Designing a minibinder against a Paenibacillus GAF domain protein

The target was a GAF domain-containing protein from Paenibacillus, and the sequence used may be just one domain of it.

Target sequence: MQCLSPAEEYIVEQLQHSLHADFTAILLLSKTDGKLHVIFQMGSRSKRTSKLAFKTNEGIAAPVFKSGRSFISSMNSEPASLLFHTCPLLLAERLTSIISVPLLQDQTPVGILITGLRNHSRPFHPSEIQVVEREADQLSTSMTNILNVI

The binding site combined a helical, partly hydrophobic patch with positively charged arginines on nearby loops. The starting design was a minibinder of 80 residues.

Starting sequence: GNLTAKEAYKRVREIIKEIKAQKGNEALHAVVKTLERVYGLDDPDVEVSIDEFADVLEVIALYVKDPKIKAKVESVLKQL

Predicted structure:
């Protein structure tokens, strides 16, 4: 089962509108291949995004899964960063500023909620980061029934 | 636009080849390599739409510094 409920989709929609974000996605770890897959997205510009999959040690997944904590970055603050030049998701969606937060089950990362801005984008404000983190906690709690984690 | 997908593929491949022939701008080289992977641009059998070629070129334009290559990118975008 890899579908959001209407209530969960609404949470993501409200988050994107409140942040004026250009793109939001949920990626979940698949037990089948051990990779994170895009299971929901809003504001996507590329049909390729839904086909992307990440090992937990690559792309936007690496910092979140290594630390278990939120990862915030922008091209302006890290101009030499390989992430924005080599991450398929960031390039396909033209994201230049992101908040990537863990979705947790029993304090273990099982997914990522990412939201981002395009074009000469601003850095996210700490209050915006807190909003994304709160919604990720809400989604993590709600999605326990969908994931049927045992 | 007035380019077919086949013509667009050819023009985009020529731009990528020119970028790869230049030294420097390691960011652009990494971006191009990643875009080739995402869109399957190295596979002659892959189907890429006109809108997807435009997306590829718009990303490249963010990183290109050589004014001659930039002009070629903008010219192709106008024809898509």
């Amino acid at each position: 089962m890899q579908c959001l409920s209407p209530a969960e989709e609404y949470i993501v929609e409200q988050l994107q509108h409140s942040l004026h974000a250009d793109f939001t996605a949920i990626l979940l770890l698949s037990k089948t291949d051990g990779k994170l897959h895009v299971i929901f997205q809003m504001g996507s510009r590329s049909k390729r995004t839904s086909k992307l999959a990440f090992k937990t040690n690559e792309g936007i997944a690496a910092p979140v899964f290594k630390s278990g904590r939120s990862f915030i970055s922008s091209m302006n603050s890290e101009p030499a960063s390989l992430l924005f030049h080599t991450c398929p998701l960031l390039l396909a969606e033209r994201l230049t500023s992101i908040i990537s937060v863990p979705l947790l089950q029993d304090q273990t990362p099982v997914g990522i909620l990412i939201t981002g801005l395009r074009n000469h984008s601003r850095p996210f404000h700490p209050s915006e980061i807190q909003v994304v983190e709160r919604e990720a906690d809400q989604l993590s709690t709600s999605m326990t029934n969908i994931l049927n984690v045992i | 636009g007035n380019l077919t997908a086949k013509e667009a593929y050819k023009r985009v491949r020529e731009i990528i080849k020119e970028i790869k022939a230049q030294k420097g701008n390691e960011a652009l080289h990494a971006v191009v390599k990643t875009l080739e992977r995402v869109y399957g641009l190295d596979d002659p059998d892959v189907e890429v739409s006109i809108d997807e070629f435009a997306d590829v070129l718009e990303v490249i334009a963010l990183y290109v510094k050589d004014p001659k290559i930039k002009a070629k990118v903008e010219s192709v975008l106008k024809q898509l």

On the binder's second helix, Ala27, Val31, Thr34 and Val38 covered the patch formed by target His85, Thr86, Pro88 and Leu91. On its third helix, Glu52, Asp55 and Glu58 made salt bridges to the target's arginines, Arg45, Arg48 and Arg94.

All structures and effects on binding here were computed, not measured in a laboratory. Each variant was made from the best design so far, called the parent, and edits always refer to the binder.

1. L35E put a negative charge on the second helix, where Leu35 had only grazed target Leu91. Carrying L35E, the binder was predicted to bind far worse than the parent. Glu35 lay against target Leu91 and binder Tyr63 gained a hydrogen bond to target His85, but the binder lost its hydrogen bond to Ser46 and its salt bridge to Arg48 on the target. Holding a carboxylate against a hydrophobic side chain was probably costly.

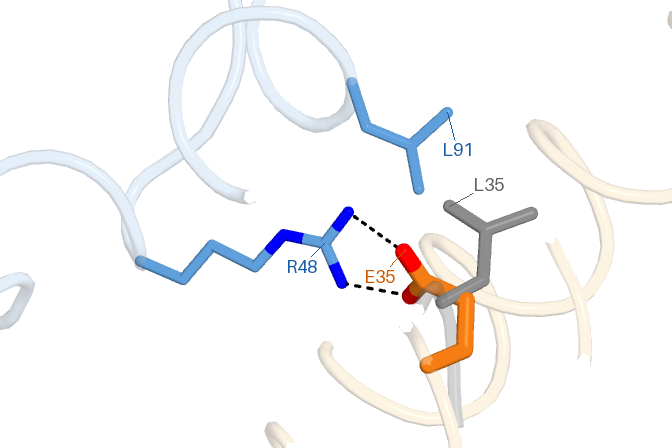
L35E beside target Arg48 and Leu91, with the old side chain in gray, the new one in orange and target residues in blue. In every panel, a dashed line is a polar contact in that particular model; only those that persist from model to model count as bonds in the text.

2. V38Y and E58Y introduced two tyrosines. Val38 had rested on target Arg48 and Pro88, while Glu58 had paired with target Arg45 and Arg94. On this prediction, the edits would make binding weaker. Tyr38 reached further, to target Leu52 and Ala92, and Tyr58 still touched target Arg94 but could form no salt bridges. The lost charge pairing may have outweighed the extra packing, though neither edit was tested alone.

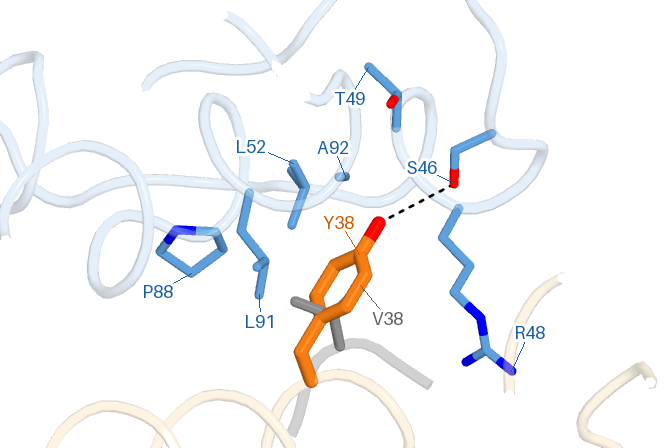
V38Y among target Ser46, Arg48, Thr49, Leu52, Pro88, Leu91 and Ala92.

3. T34L and E52F replaced polar residues with hydrophobic ones. Thr34 had hydrogen-bonded to the backbone of target His85 while nestling against Thr86, Pro88 and Leu91, and Glu52 had paired with target Arg48. In this variant, the predicted interaction was greatly weakened. The binder could not be placed reliably on the target, so there were no new contacts to read, and either edit could have been responsible.

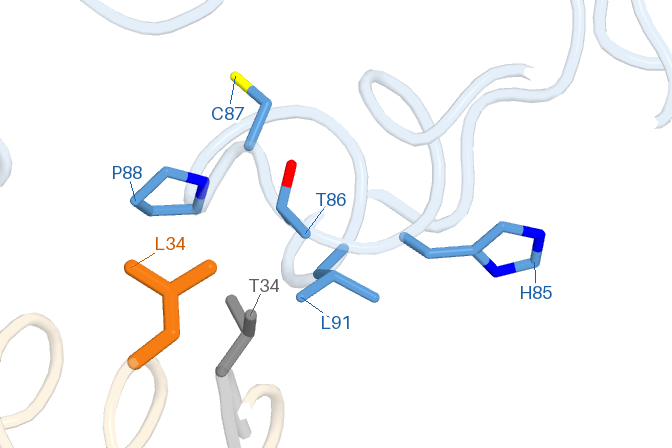
T34L with target His85, Thr86, Cys87, Pro88 and Leu91.

4. A27P placed a proline on the second helix, where Ala27 had touched target His85. Carrying A27P, the binder was expected to bind much like the parent, and the edit was not kept. Pro27 met the same histidine, which suggests that one compact side chain simply stood in for another.

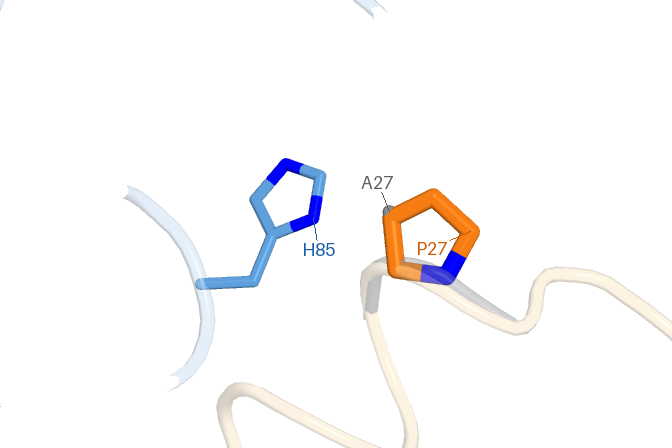
A27P next to target His85.

5. E52R and D55T removed two acids from the third helix. Glu52 had formed a salt bridge with target Arg48, and Asp55 with target Arg45 and Arg94. On this prediction, the pair would leave binding about the same, so the parent stayed. Arg52 only brushed target Arg45, and Thr55 had no lasting partner. The binder shifted, bringing its Ala27 onto target Leu82 and its Leu35 onto target Leu91, and this new packing may have made up for the salt bridges.

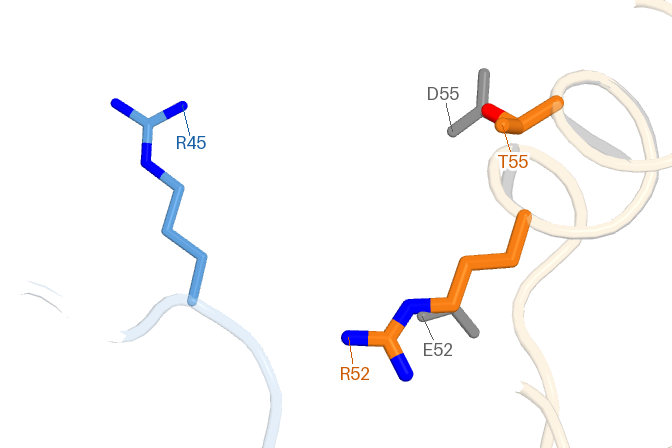
E52R and D55T near target Arg45, with the parent overlaid on the new pose.

6. T34L was next combined with V59Y. Thr34 had sat in the target's helical patch, and Val59, on the third helix, had leaned on target Arg94. In this variant, the modelled interaction was much weaker, and no trustworthy arrangement of the two proteins emerged. Suspicion fell on T34L, the edit shared with variant 3.

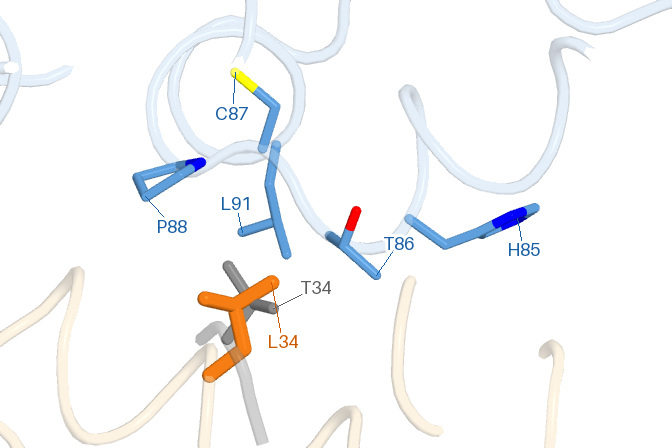
T34L, from the variant also carrying V59Y, with target His85 through Pro88 and Leu91.

7. T34L was then made alone, replacing the threonine that bonded to the backbone of target His85. Carrying only this edit, the binder was predicted to bind far worse than the parent, and again its position was uncertain. Leucine was thus enough to account for variants 3 and 6, leaving their other edits unjudged. Its bulky, forked side chain may have fitted poorly against the patch.

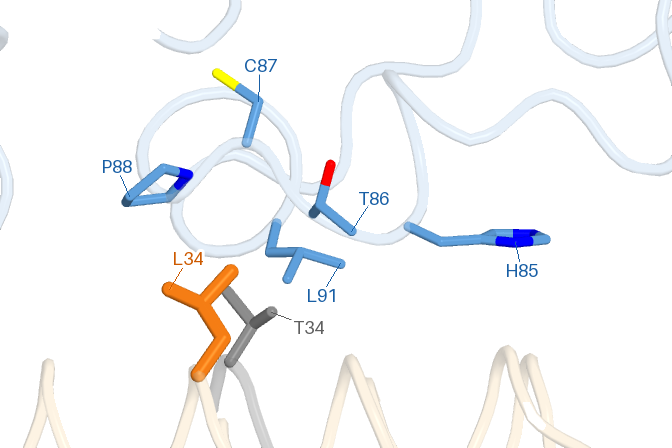
The single edit T34L with target His85 through Pro88 and Leu91.

8. A27Q put a longer, polar side chain in place of the alanine that touched target His85. On this prediction, A27Q would make binding much stronger, and the variant became the parent. Gln27 lay against target Leu82. Along the same binder helix, Thr34 moved its hydrogen bond from the backbone of target His85 to that of Thr86, Leu35 settled onto target Leu91, and Arg37 bonded to the backbone of target Ala53. Binder Val31 left target Leu91, and binder Tyr39 lost its bond to target Ser46. Glutamine's reach probably helped the whole helix seat differently, something the compact proline had not done.

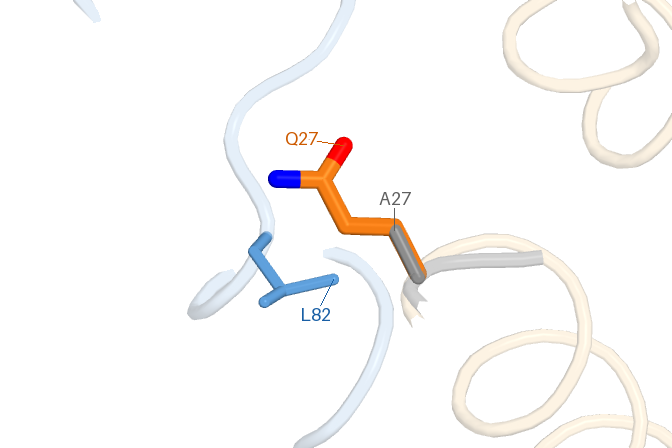
A27Q beside target Leu82, with the previous binder overlaid on the new pose.

9. Y39D altered the second helix, where Tyr39 had lain against target Arg48 and hydrogen-bonded to it through the backbone. In the Y39D variant, the predicted interaction was sharply weakened. Asp39 formed a salt bridge with target Arg94, but binder Asp55 lost its own bridge to that residue, and binder Val38 and Glu47 lost contacts with target Arg48. The new charge pair apparently just displaced an old one while the hold on Arg48 loosened.

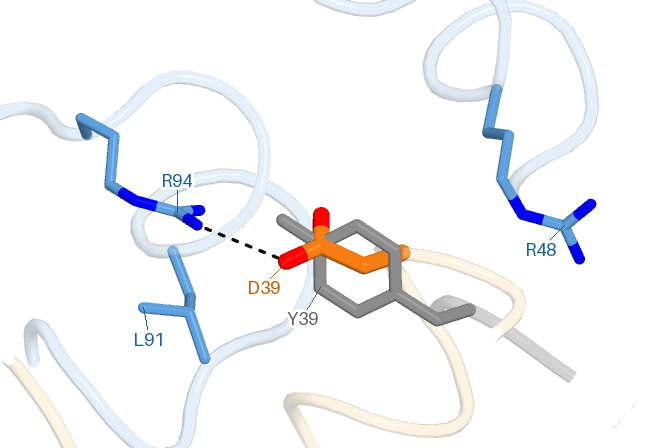
Y39D with target Arg48, Leu91 and Arg94.

10. V48A and L62S shortened two peripheral side chains. Binder Val48, in a loop, had skimmed target Arg48, and Leu62, on the third helix, had skimmed target His85. Carrying both edits, the binder was predicted to bind like the parent, which was retained. Ala48 and Ser62 made the same faint contacts, so the larger side chains had probably contributed little.

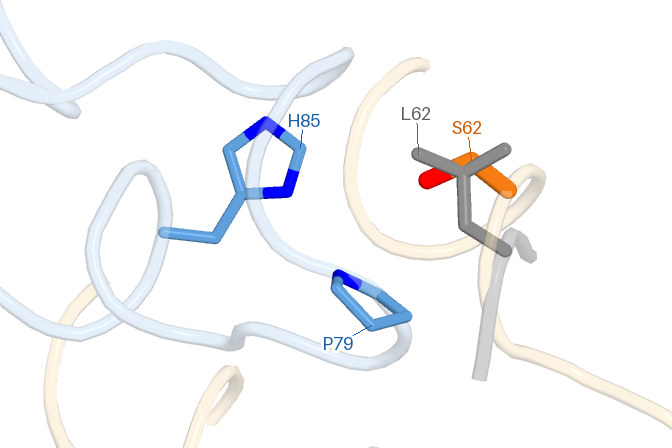
L62S near target Pro79 and His85.

11. L80Q changed the binder's last residue, which had no stable contact with the target. On this prediction, L80Q would make binding essentially no different, and it was not carried forward. Gln80 found no partner either, as might be expected so far from the interface.

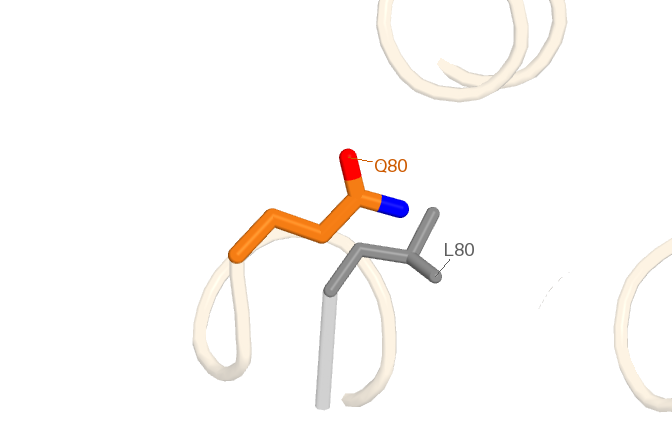
L80Q, with no target residue close enough to draw.

12. Q27M and L35F changed two second-helix residues, Gln27 against target Leu82 and Leu35 against target Leu91. In this variant, the computed interaction was greatly weakened. Both new side chains kept those partners, and binder Tyr39 lost its backbone hydrogen bond to target Arg48. That bond had also vanished harmlessly in variant 11, so the contacts did not explain the drop or show which edit caused it.

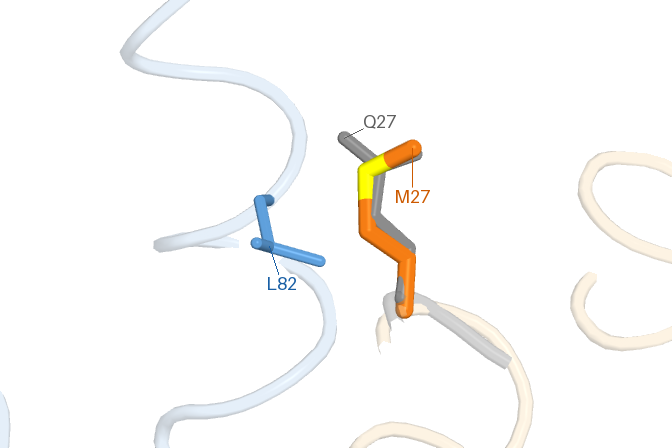
Q27M beside target Leu82.

13. L62D put an acid where Leu62 had lightly touched target His85. Carrying L62D, the binder was expected to bind far worse than the parent. Asp62 paired with target Arg94 and the binder shifted: its Gln27 moved from target Leu82 to His85, its Thr34 bonded to the His85 backbone again, and its Arg37 let go of target Ala53. Since serine had been tolerated here, the charge probably drew the binder out of the arrangement gained with A27Q.

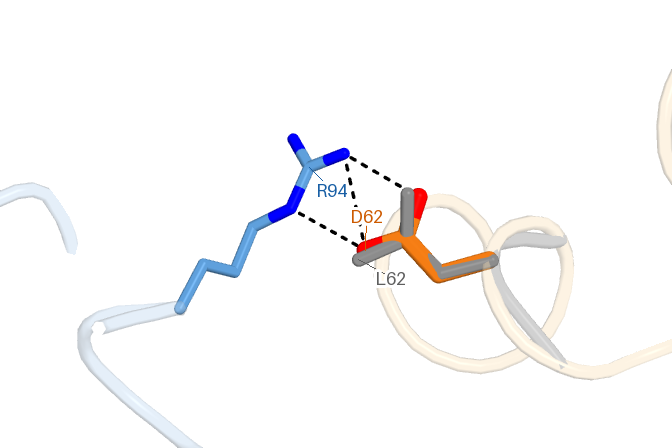
L62D and target Arg94, with the parent overlaid on the new pose.

14. T34I replaced the threonine that now bonded to the backbone of target Thr86 and fitted against Thr86, Pro88 and Leu91. On this prediction, T34I would make binding much weaker. Ile34 kept those neighbors without the hydrogen bond, but the binder moved, and its Gln27, Leu35 and Arg37 lost their respective contacts with target Leu82, Leu91 and Ala53. As with leucine, a branched side chain larger than threonine seemed hard to accommodate.

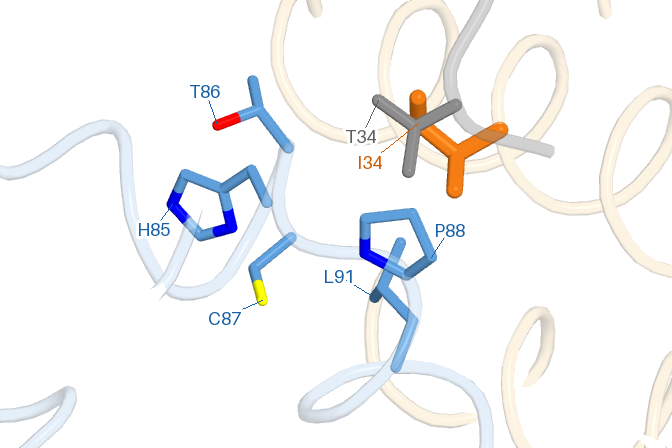
T34I with target His85, Thr86, Cys87, Pro88 and Leu91.

15. T34M put a long, unbranched side chain in the same spot, against target Thr86, Pro88 and Leu91. In the T34M variant, the predicted interaction was preserved, and the parent stayed. Met34 kept the packing and gave up the hydrogen bond. This suggests that shape mattered more than the hydroxyl, with flexible methionine adapting where leucine and isoleucine could not.

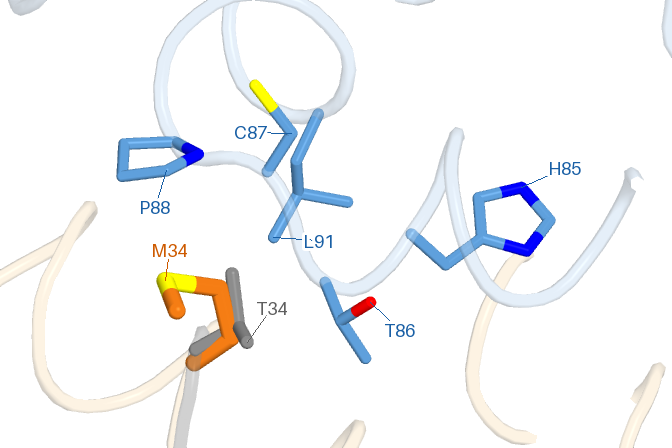
T34M with target His85, Thr86, Cys87, Pro88 and Leu91.

16. D55F and Y63H both altered the third helix. Asp55 had formed a salt bridge with target Arg94, while Tyr63 had touched target Leu82 and His85 and hydrogen-bonded to His85 and the Ser81 backbone. Carrying both edits, the binder was predicted to bind better than the parent, and replaced it. Phe55 lay against target Leu91 and Arg94, and binder Asp51 took over the salt bridge. His63 kept a hydrogen bond to target His85 and, along with binder Leu62, reached target Ala80. Covering more hydrophobic surface while Arg94 stayed paired may have helped, but neither edit could be credited alone.

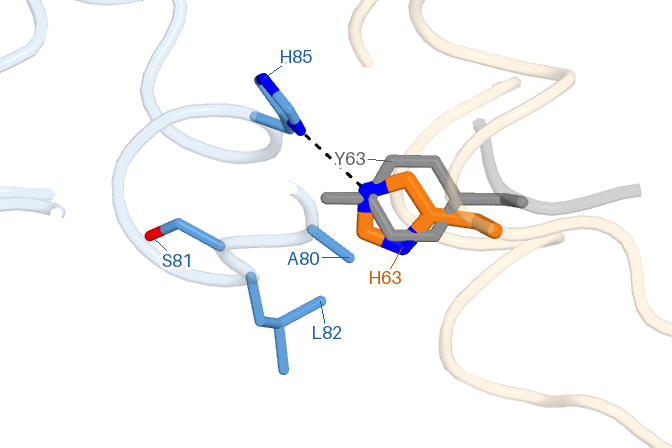
Y63H with target Ala80, Ser81, Leu82 and His85.

17. V31Y enlarged a second-helix residue that had rested on target His85. On this prediction, V31Y would make binding weaker. Tyr31 touched target Leu82 and Thr86 as well as His85, but binder Leu62 came away from target Pro79 and Ala80. The ring may have won its own contacts at the expense of the neighboring helix.

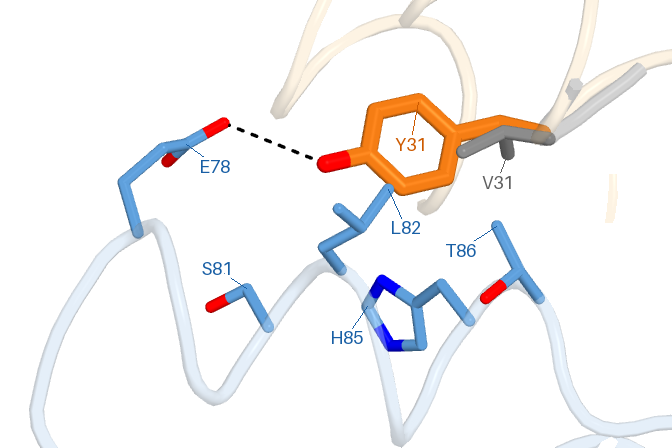
V31Y among target Glu78, Ser81, Leu82, His85 and Thr86.

The best design overall was variant 16, carrying A27Q, D55F and Y63H. It was predicted to bind far better than the starting design, with a confidently modelled interface.

Final sequence: GNLTAKEAYKRVREIIKEIKAQKGNEQLHAVVKTLERVYGLDDPDVEVSIDEFAFVLEVIALHVKDPKIKAKVESVLKQL

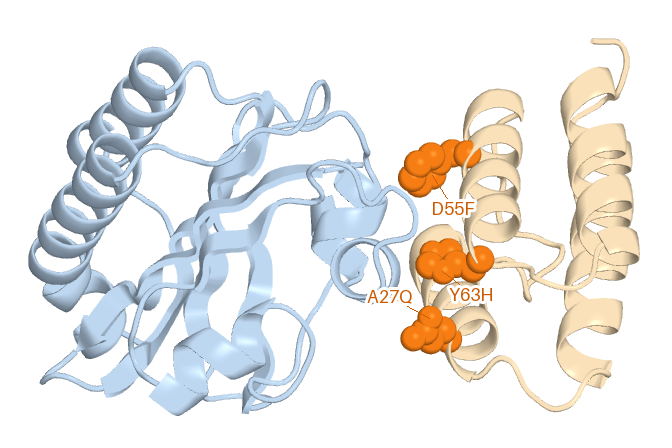
The final complex, with the target in pale blue, the binder in pale orange and the side chains changed by A27Q, D55F and Y63H as orange spheres.

The predictions favored a binder whose second helix sat closely on the target's helical patch. That meant glutamine at 27 to reach target Leu82, a small valine at 31 against target His85, threonine or flexible methionine at 34 by target Pro88, and leucine at 35 on target Leu91. Further along, binder Arg37 engaged target Ala53 and Glu58, and binder Val38 covered target Pro88 and Ala92. Binder Tyr39, Glu47 and Glu52 held target Arg48. On the third helix, phenylalanine at 55 and histidine at 63 were favored as a pair, with binder Asp51 balancing target Arg94.

The predictions disfavored larger branched side chains at binder position 34, tyrosine at 31, and acids at 35, 39 or 62, as well as the pairs V38Y with E58Y and Q27M with L35F. A new salt bridge or a larger contact was often a poor trade when it cost the binder its contacts elsewhere.